# Minibinder variants against a Streptomyces serine/threonine protein kinase

The target was a serine/threonine protein kinase from Streptomyces.

Target sequence: MAKGDVPSAFLGSWSTTISNASGNNTRSLVIKQGRIGDDVLILVADGPTASGSYHCVFTAPLDAVSSDGGRLKLGPSTVTSGVPMSSCAPGSTSTLTLEGDDALRRVNSEDGEGLTYTR

Starting binder sequence: MSRRKVRYNENLSEEELLEIIKEKFKENGMKVEEGENPREIEISSEGDIYDKLMPLEKEGKIIILISD

Structure prediction before any mutation:
């Protein structure tokens, strides 16, 4: 099928919701095929702010793929779109790990914070 | 423990920023760490800290950052 470095089990759309005092915050994550160095992750973050809402779009490149194909290392992300841009900040390097067929764990390598996405 | 990055308004003086850190964050039991960029700090507290940060954002003193 498509040639690239991303194992097929990672490809597609993943999502999660974060509920906190501000309300419901959504994270929609798309992983697409690419080679080491290509932007393979797109994250869309939406939620409430004190006076309105935020909409942030991030992209991140593929840095490495584990030998067993179950873990990806992503480079630092960039903010490719933001409303307002001032609410959106890029992220550090991260890892993606498959947890079975329908769960994807993403962990920020700098602080160890993570989210589990589902499909 | 909840953790959030905030950026303070660039129009605040250093004295106003230190006053916010002391009076609004530290005296309310929040931990404050310096961020990687000037005018960015990381704030942590037990429980949800949004109700403590949102008034400051509404007043225009901080921006609560959405970090990837």
């Amino acid at each position: 099928m498509a040639k690239g470095d991303v194992p097929s089990a990672f490809l597609g759309s993943w999502s999660t919701t974060i509920s906190n005092a501000s309300g419901n915050n959504t994270r929609s994550l798309v992983i697409k095929q690419g080679r080491i160095g290509d932007d393979v992750l797109i994250l869309v973050a939406d939620g409430p702010t004190a006076s309105g809402s935020y909409h942030c779009v991030f992209t991140a490149p593929l840095d490495a793929v584990s030998s067993d194909g179950g873990r990806l290392k992503l480079g630092p992300s960039t903010v490719t779109s933001g409303v307002p841009m001032s609410s959106c900040a890029p992220g550090s390097t991260s890892t993606l790990t498959l947890e079975g067929d329908d769960a994807l764990r993403r962990v920020n390598s700098e602080d160890g914070e993570g989210l589990t996405y589902t499909r | 423990m909840s953790r959030r990055k905030v950026r303070y308004n660039e129009n605040l003086s250093e004295e106003e920023l230190l006053e916010i850190i002391k009076e609004k964050f530290k005296e309310n039991g929040m931990k404050v760490e310096e961020g990687e960029n000037p005018r960015e700090i990381e704030i942590s507290s037990e429980g949800d800290i949004y109700d403590k940060l949102m008034p400051l954002e509404k007043e225009g003193k901080i921006i609560i950052l959405i970090s990837d």

All structures and effects on binding described here were computed, not measured in experiments.

## I63H and I66D

Replacing binder Ile63, in strand 4, with histidine and Ile66, in the C-terminal loop, with aspartate was predicted to weaken binding greatly. In the starting design, Ile63 had rested against target Ser86, while Ile66 lay on target Tyr54 and Cys56 and paired its backbone with those of Ser87 and Ala89. The variant could not be placed reliably on the target. A charge on a nonpolar patch may have been costly, but this variant did not separate the replacements. The starting design remained the parent.

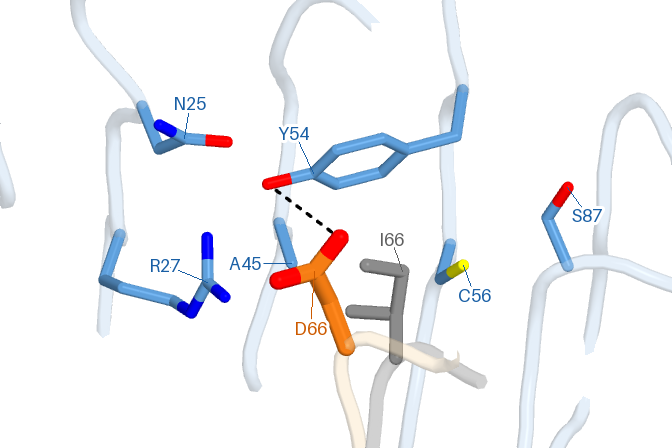
The I66D replacement, with the old side chain in gray, the new one in orange, and target residues including Tyr54, Cys56 and Ser87 in blue. Each close-up shows one of several predicted models, with close polar atoms joined by dashes; the text counts only contacts that most of the models share.

## L65I

Isoleucine in place of Leu65, in the binder's C-terminal loop, ranked about the same as the parent. Either side chain touched target Ala89, and binder Arg7 gained a hydrogen bond to the backbone of target Ser86. Equal in size and similarly nonpolar, the isomers appeared interchangeable here. Leu65 was kept.

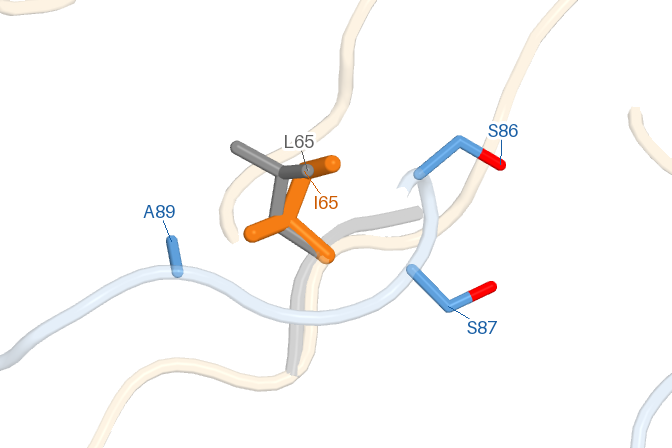
The L65I replacement beside target Ser86, Ser87 and Ala89.

## E57D and I66V

Shortening binder Glu57, in helix 2, to aspartate and Ile66 to valine left predicted binding essentially unchanged. Asp57 still touched target Ala50 but lost the hydrogen bond to its backbone. Val66 preserved the backbone pairing and the contacts with target Tyr54 and Cys56, suggesting that a smaller branched hydrocarbon could serve there. Hydrogen bonds from binder Ser67 and Asp68 also rearranged. Neither replacement was carried forward.

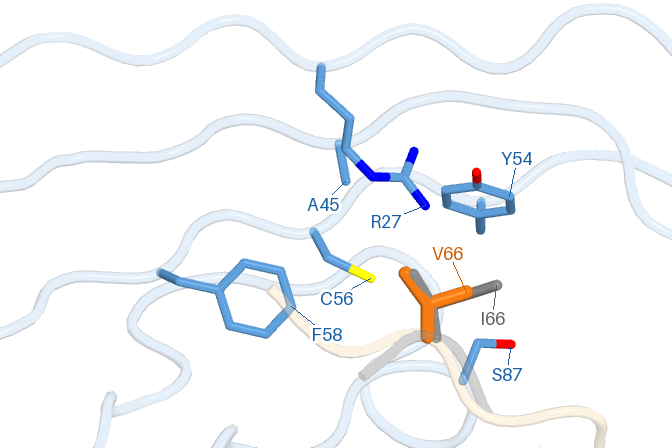
The I66V replacement with target Tyr54, Cys56, Phe58 and Ser87.

## E36G

The variant with glycine at binder loop position 36 ranked level with the parent. Glu36 had been near the like-charged target Glu110, whereas glycine made no lasting contact with the target. Any repulsion between the acidic groups was probably minor, and the parent was retained.

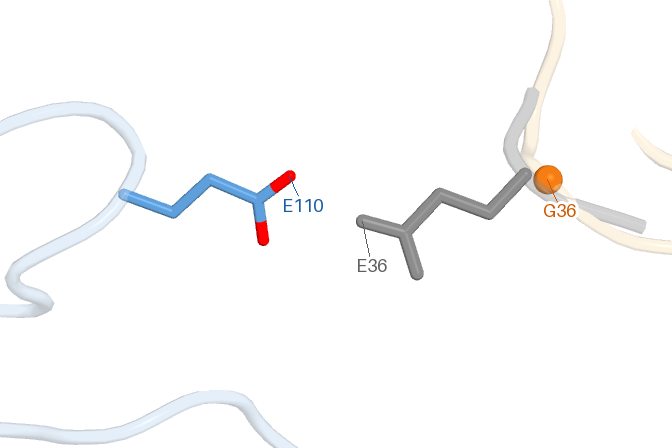
The E36G replacement near target Glu110.

## D68S

Changing the binder's C-terminal Asp68 to serine was predicted to strengthen binding. Aspartate had contacted target Leu43, Phe58 and Ser77, with a hydrogen bond to Ser77, backbone pairing with Ala89 and a salt bridge to Arg106. Serine stayed against target Phe58 and hydrogen-bonded to Arg106 through both backbone and side chain, while binder Ser67 gained contact with target Ala89.

A salt bridge was thus no guarantee of a better rank. One possible reason is that a neutral hydroxyl costs less than a charged side chain to draw out of water beside nonpolar residues. The D68S variant became the parent.

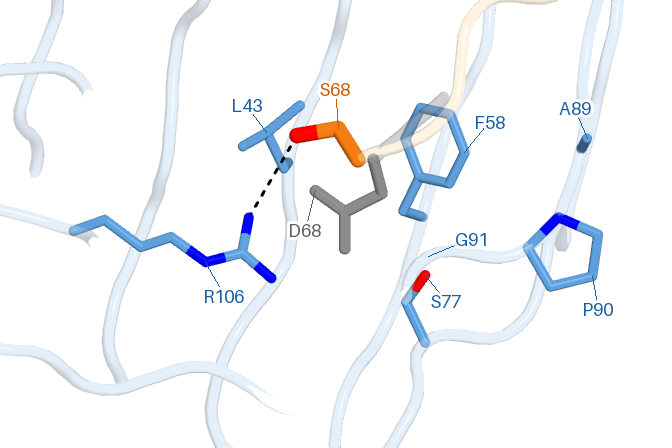
The D68S replacement among target Leu43, Phe58, Ser77, Ala89 and Arg106.

## I63H

On its own, histidine at binder position 63 made no appreciable difference to the ranking. It exchanged isoleucine's packing against target Ser86 for a hydrogen bond to that residue's backbone, and it touched and hydrogen-bonded to target Ser87. Among other shifts, binder Arg3 gained a salt bridge to target Asp111, and binder Asp48 lost its hydrogen bond to target Ala21. Although the parent now differed, this tolerance pointed to I66D as the likelier cause of the earlier pair's poor rank. His63 was not kept.

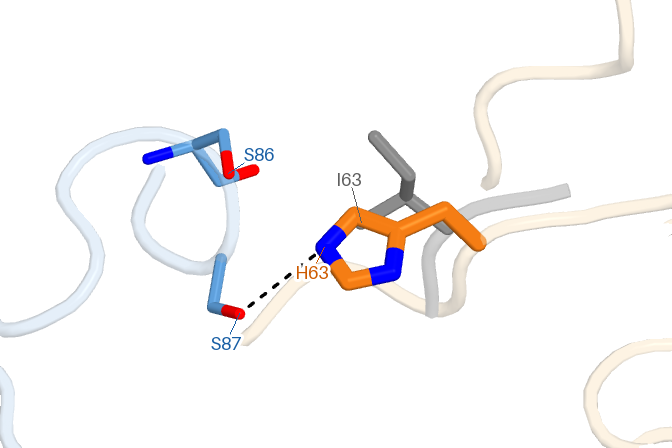
The I63H replacement next to target Ser86 and Ser87.

## I63Q

Glutamine at the same strand position ranked better than the parent's isoleucine. Binder Gln63 maintained the packing against target Ser86 and added hydrogen bonds to Ser86 and Ser87; a flexible amide plausibly suited these hydroxyls better than a hydrocarbon did.

Elsewhere, binder Lys5 and Arg7 gained hydrogen bonds to the target backbone at Pro90 and Ser86, respectively, and binder Tyr50 bonded to target Ser22. The Arg7 and Tyr50 bonds had also appeared with histidine, so they were unlikely to explain the gain alone. I63Q was carried forward.

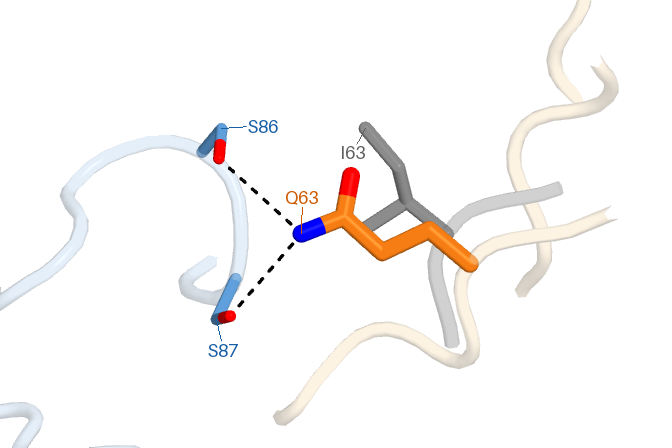
The I63Q replacement next to target Ser86 and Ser87.

## L65W and S68D

Tryptophan at binder position 65, combined with a return to aspartate at 68, ranked far worse. In the parent, Leu65 had lain against target Ser87 and Ala89, and Ser68 had touched target Leu43 and Phe58 while bonding to Arg106. No dependable arrangement of the complex emerged for the variant. Since the starting design had accommodated Asp68, the bulky indole was a reasonable suspect, though its effect was not isolated. Both replacements were dropped.

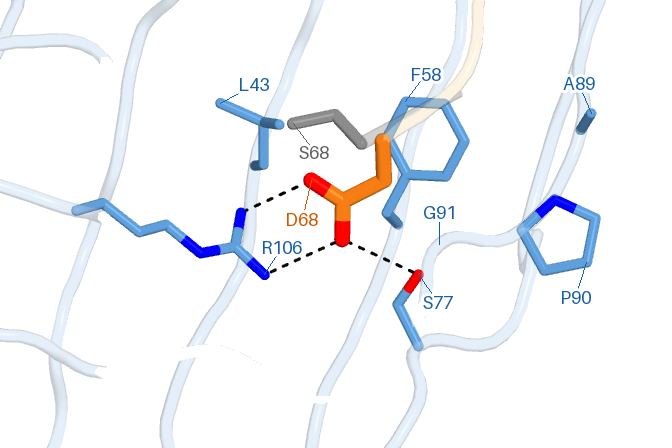
The S68D replacement with target Leu43, Phe58, Ser77 and Arg106.

## I66N

A large loss of predicted binding followed the replacement of binder Ile66 with asparagine. The backbone pairing with target Ser87 and Ala89 survived, and the new amide even bonded to the Ser87 backbone. However, isoleucine had covered target Tyr54, Cys56 and Phe58, and asparagine touched only Tyr54 of these. Together with the valine and aspartate variants, this suggested that the patch needed nonpolar cover more than extra hydrogen bonding. Ile66 stayed.

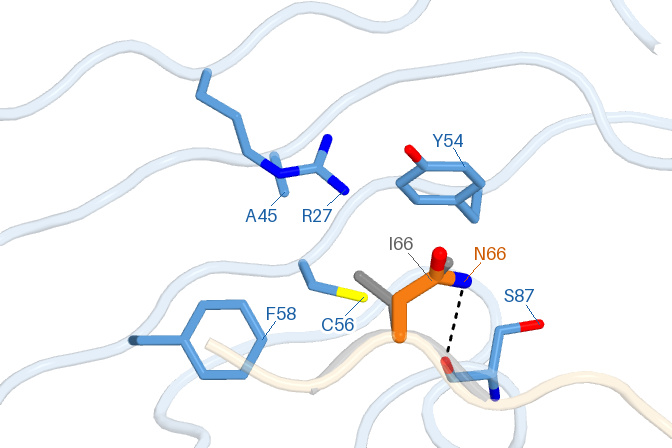
The I66N replacement facing target Tyr54, Cys56, Phe58 and Ser87.

## R3V and M54E

Valine for binder Arg3, in strand 1, and glutamate for Met54, in helix 2, were together predicted to strengthen binding. Val3 stayed against target Asp111 but lacked arginine's salt bridge to it and the backbone hydrogen bond to target Glu113. Glu54 reached target Ala21 as well as Ala50, which methionine had already touched. Binder Ser2 gained contact with target Glu113, while binder Tyr50, Gln63 and Ile66 each lost some packing.

These mixed changes did not clearly explain the gain, and neither replacement could be credited alone. Both entered the parent.

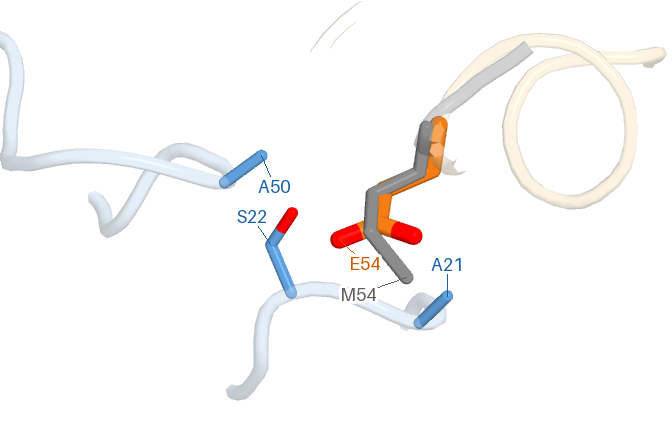
The M54E replacement near target Ala21, Ser22 and Ala50.

## S68F

With phenylalanine in place of binder Ser68, the variant ranked worse. The ring kept the contacts with target Leu43 and Phe58 and extended to Arg27 and Arg106, while the residue's backbone bonded to target Ser77 and Gly91. Serine's hydrogen bonds to target Arg106 were gone, and their loss may have outweighed both the broader packing and a new salt bridge from binder Lys5 to target Glu110. Ser68 was retained.

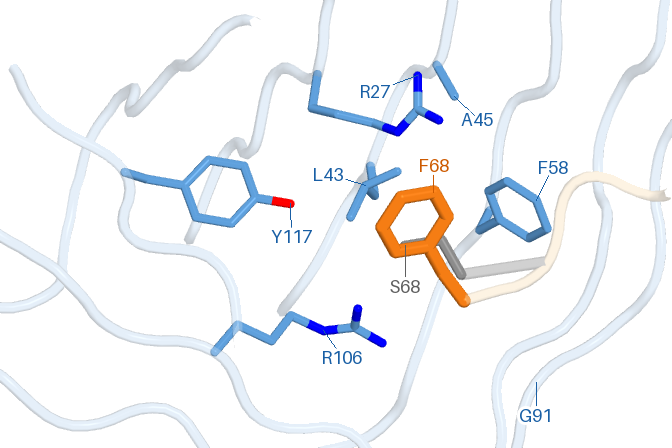
The S68F replacement among target Arg27, Leu43, Phe58, Gly91 and Arg106.

## Y50V

Replacing Tyr50, in the binder's helix 2, with valine was predicted to weaken binding. Tyrosine had lain across target Asn20 and Ser22 and hydrogen-bonded to the latter, but valine reached only Asn20. Neighboring binder Asp51 also lost its packing and hydrogen bond with target Ala21, suggesting that the ring helped seat this part of the helix. The variant was set aside.

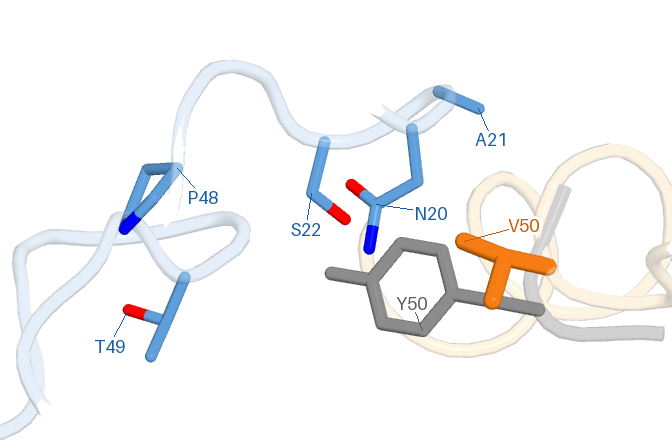
The Y50V replacement beside target Asn20, Ala21 and Ser22.

## Y50S

Serine at binder position 50 ranked far worse than the parent's tyrosine. It held no consistent contact with the target, and binder Asp51 again let go of target Ala21. A new salt bridge between binder Arg4 and target Glu113 did not make up the difference. A hydroxyl was apparently of little use without the ring to carry it to the target surface, and Tyr50 stayed.

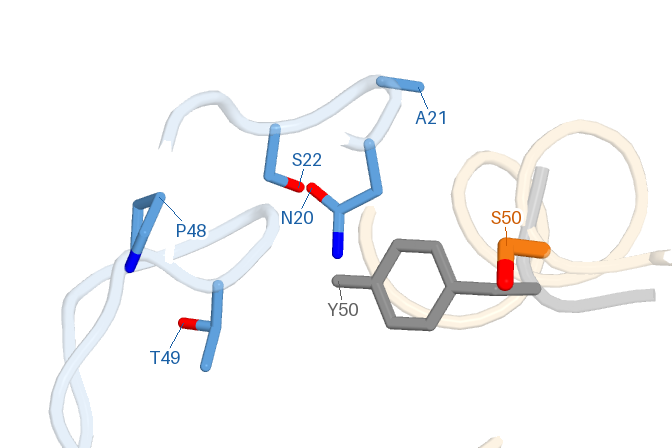
The Y50S replacement beside target Asn20, Ala21 and Ser22.

## K5Y

Predicted binding weakened when Lys5, in the binder's strand 1, became tyrosine. Lysine's hydrogen bond to the backbone of target Pro90 gave way to a tyrosine bond to target Asp111, and binder Glu54 lost touch with target Ala21, among other shifts. The flexible, positive lysine may have been better suited to a backbone carbonyl near the acidic target Glu110 and Asp111. The parent kept Lys5.

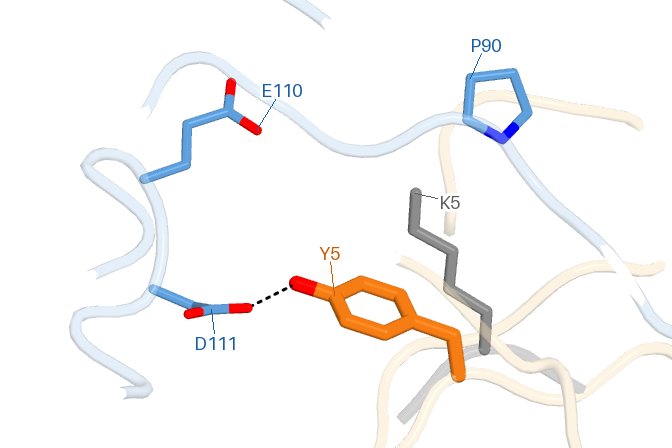
The K5Y replacement with target Pro90, Glu110 and Asp111.

## L65F

Phenylalanine in place of binder Leu65 was predicted to weaken binding sharply. The ring still touched target Ala89 and added Ser86, but binder Lys5 and Arg7 lost their hydrogen bonds to the target backbone at Pro90 and Ser86. Aromatic bulk may have disturbed these neighbors, a reading consistent with the tolerated isoleucine and the poorly ranked tryptophan-containing variant. The replacement was not adopted.

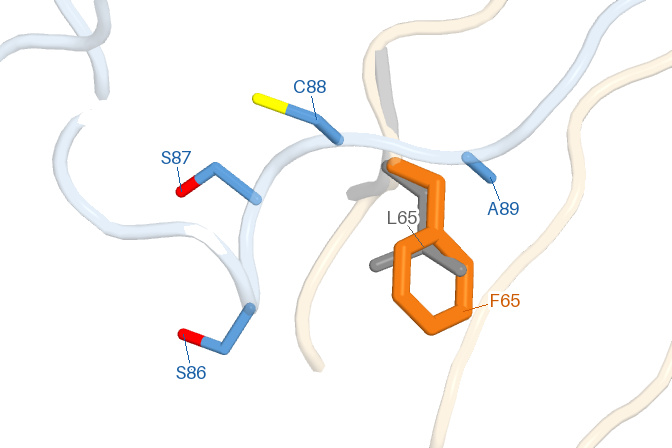
The L65F replacement alongside target Ser86, Ser87, Cys88 and Ala89.

## E54F

Exchanging binder Glu54 for phenylalanine left the rank about where it was. The ring retained glutamate's contacts with target Ala21 and Ala50 and spread onto Ser22 and Thr49. Wider coverage of these loops brought no evident benefit, so this helix position seemed to accept quite different chemistries. Glu54 remained in the parent.

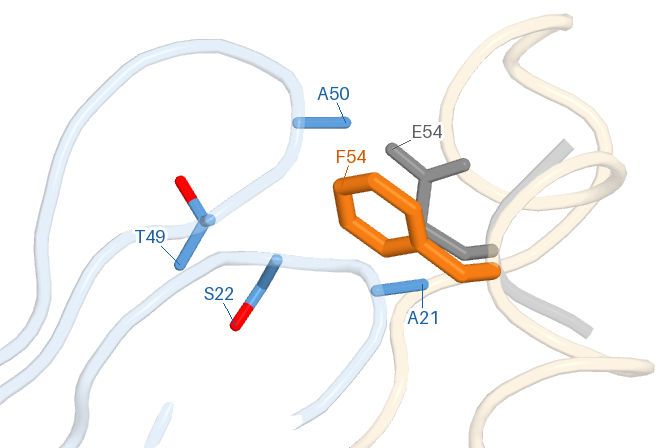
The E54F replacement near target Ala21, Ser22, Thr49 and Ala50.

## S68Q

Glutamine at the binder's C-terminal position ranked on a par with Ser68. It preserved the contacts with target Leu43 and Phe58, added Arg27, and bonded to Arg106 through backbone and side chain as serine had. Set beside aspartate and phenylalanine, this suggested that neutral hydrogen bonding mattered more here than small size. The parent was unchanged.

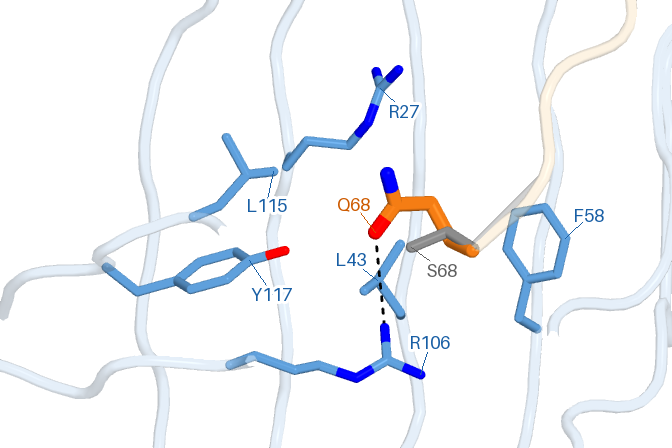
The S68Q replacement among target Arg27, Leu43, Phe58 and Arg106.

## Y50Q

The variant with glutamine for binder Tyr50 ranked far worse. Glutamine only grazed target Asn20 and lost tyrosine's hold on Ser22, and binder Asp51 once more parted from target Ala21. A long polar chain apparently could not stand in for the flat ring; valine's smaller penalty may have reflected the packing it retained. Tyr50 was kept.

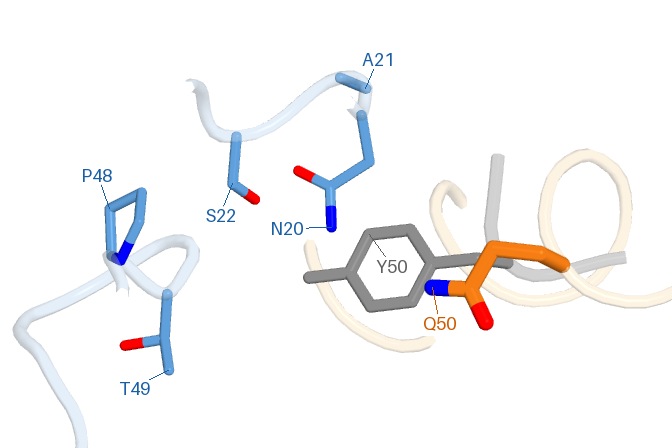
The Y50Q replacement beside target Asn20, Ala21 and Ser22.

## R3V, M54E, I63Q and D68S together

The best design overall carried R3V, M54E, I63Q and D68S. It ranked far better than the starting design, and its interface was predicted with confidence.

Final binder sequence: MSVRKVRYNENLSEEELLEIIKEKFKENGMKVEEGENPREIEISSEGDIYDKLEPLEKEGKIQILISS

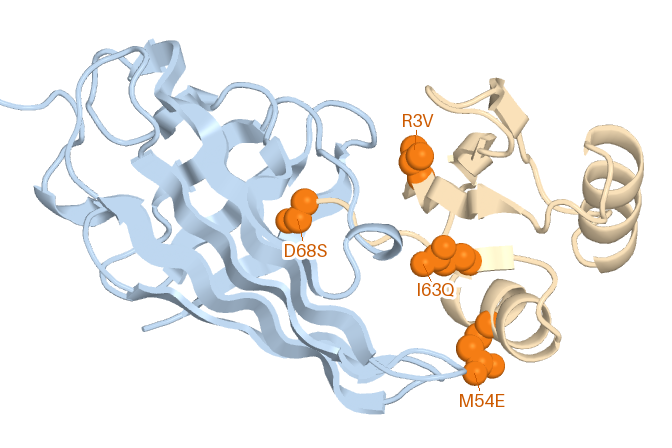
The whole final complex, with the target in pale blue, the binder in pale orange and the side chains that differ from the start as orange spheres.

## What the predictions favored

The modelled interface relied heavily on the binder's C-terminal loop, whose backbone paired with target Ser87 and Ala89. The predictions favored a branched nonpolar residue at binder position 66, over target Tyr54 and Cys56, and leucine or isoleucine at 65, against target Ala89. At binder position 68 they favored serine or glutamine, neutral side chains able to hydrogen-bond to target Arg106.

Outside that loop, the preferred binder residues were Tyr50 across target Asn20 and Ser22, Gln63 bonding to target Ser86 and Ser87, and Lys5 reaching the backbone of target Pro90. Binder Val3 and Glu54 were favored as a pair, although position 54 also accepted phenylalanine.

By these predictions, a binder should avoid polar or charged side chains at 66, aromatic bulk at 65, aspartate or phenylalanine at 68, tyrosine at 5, and loss of the ring at 50. Added contacts did not reliably improve the rank, particularly when they came at the expense of nonpolar cover at 66 or the hydrogen bonds around the C-terminal loop.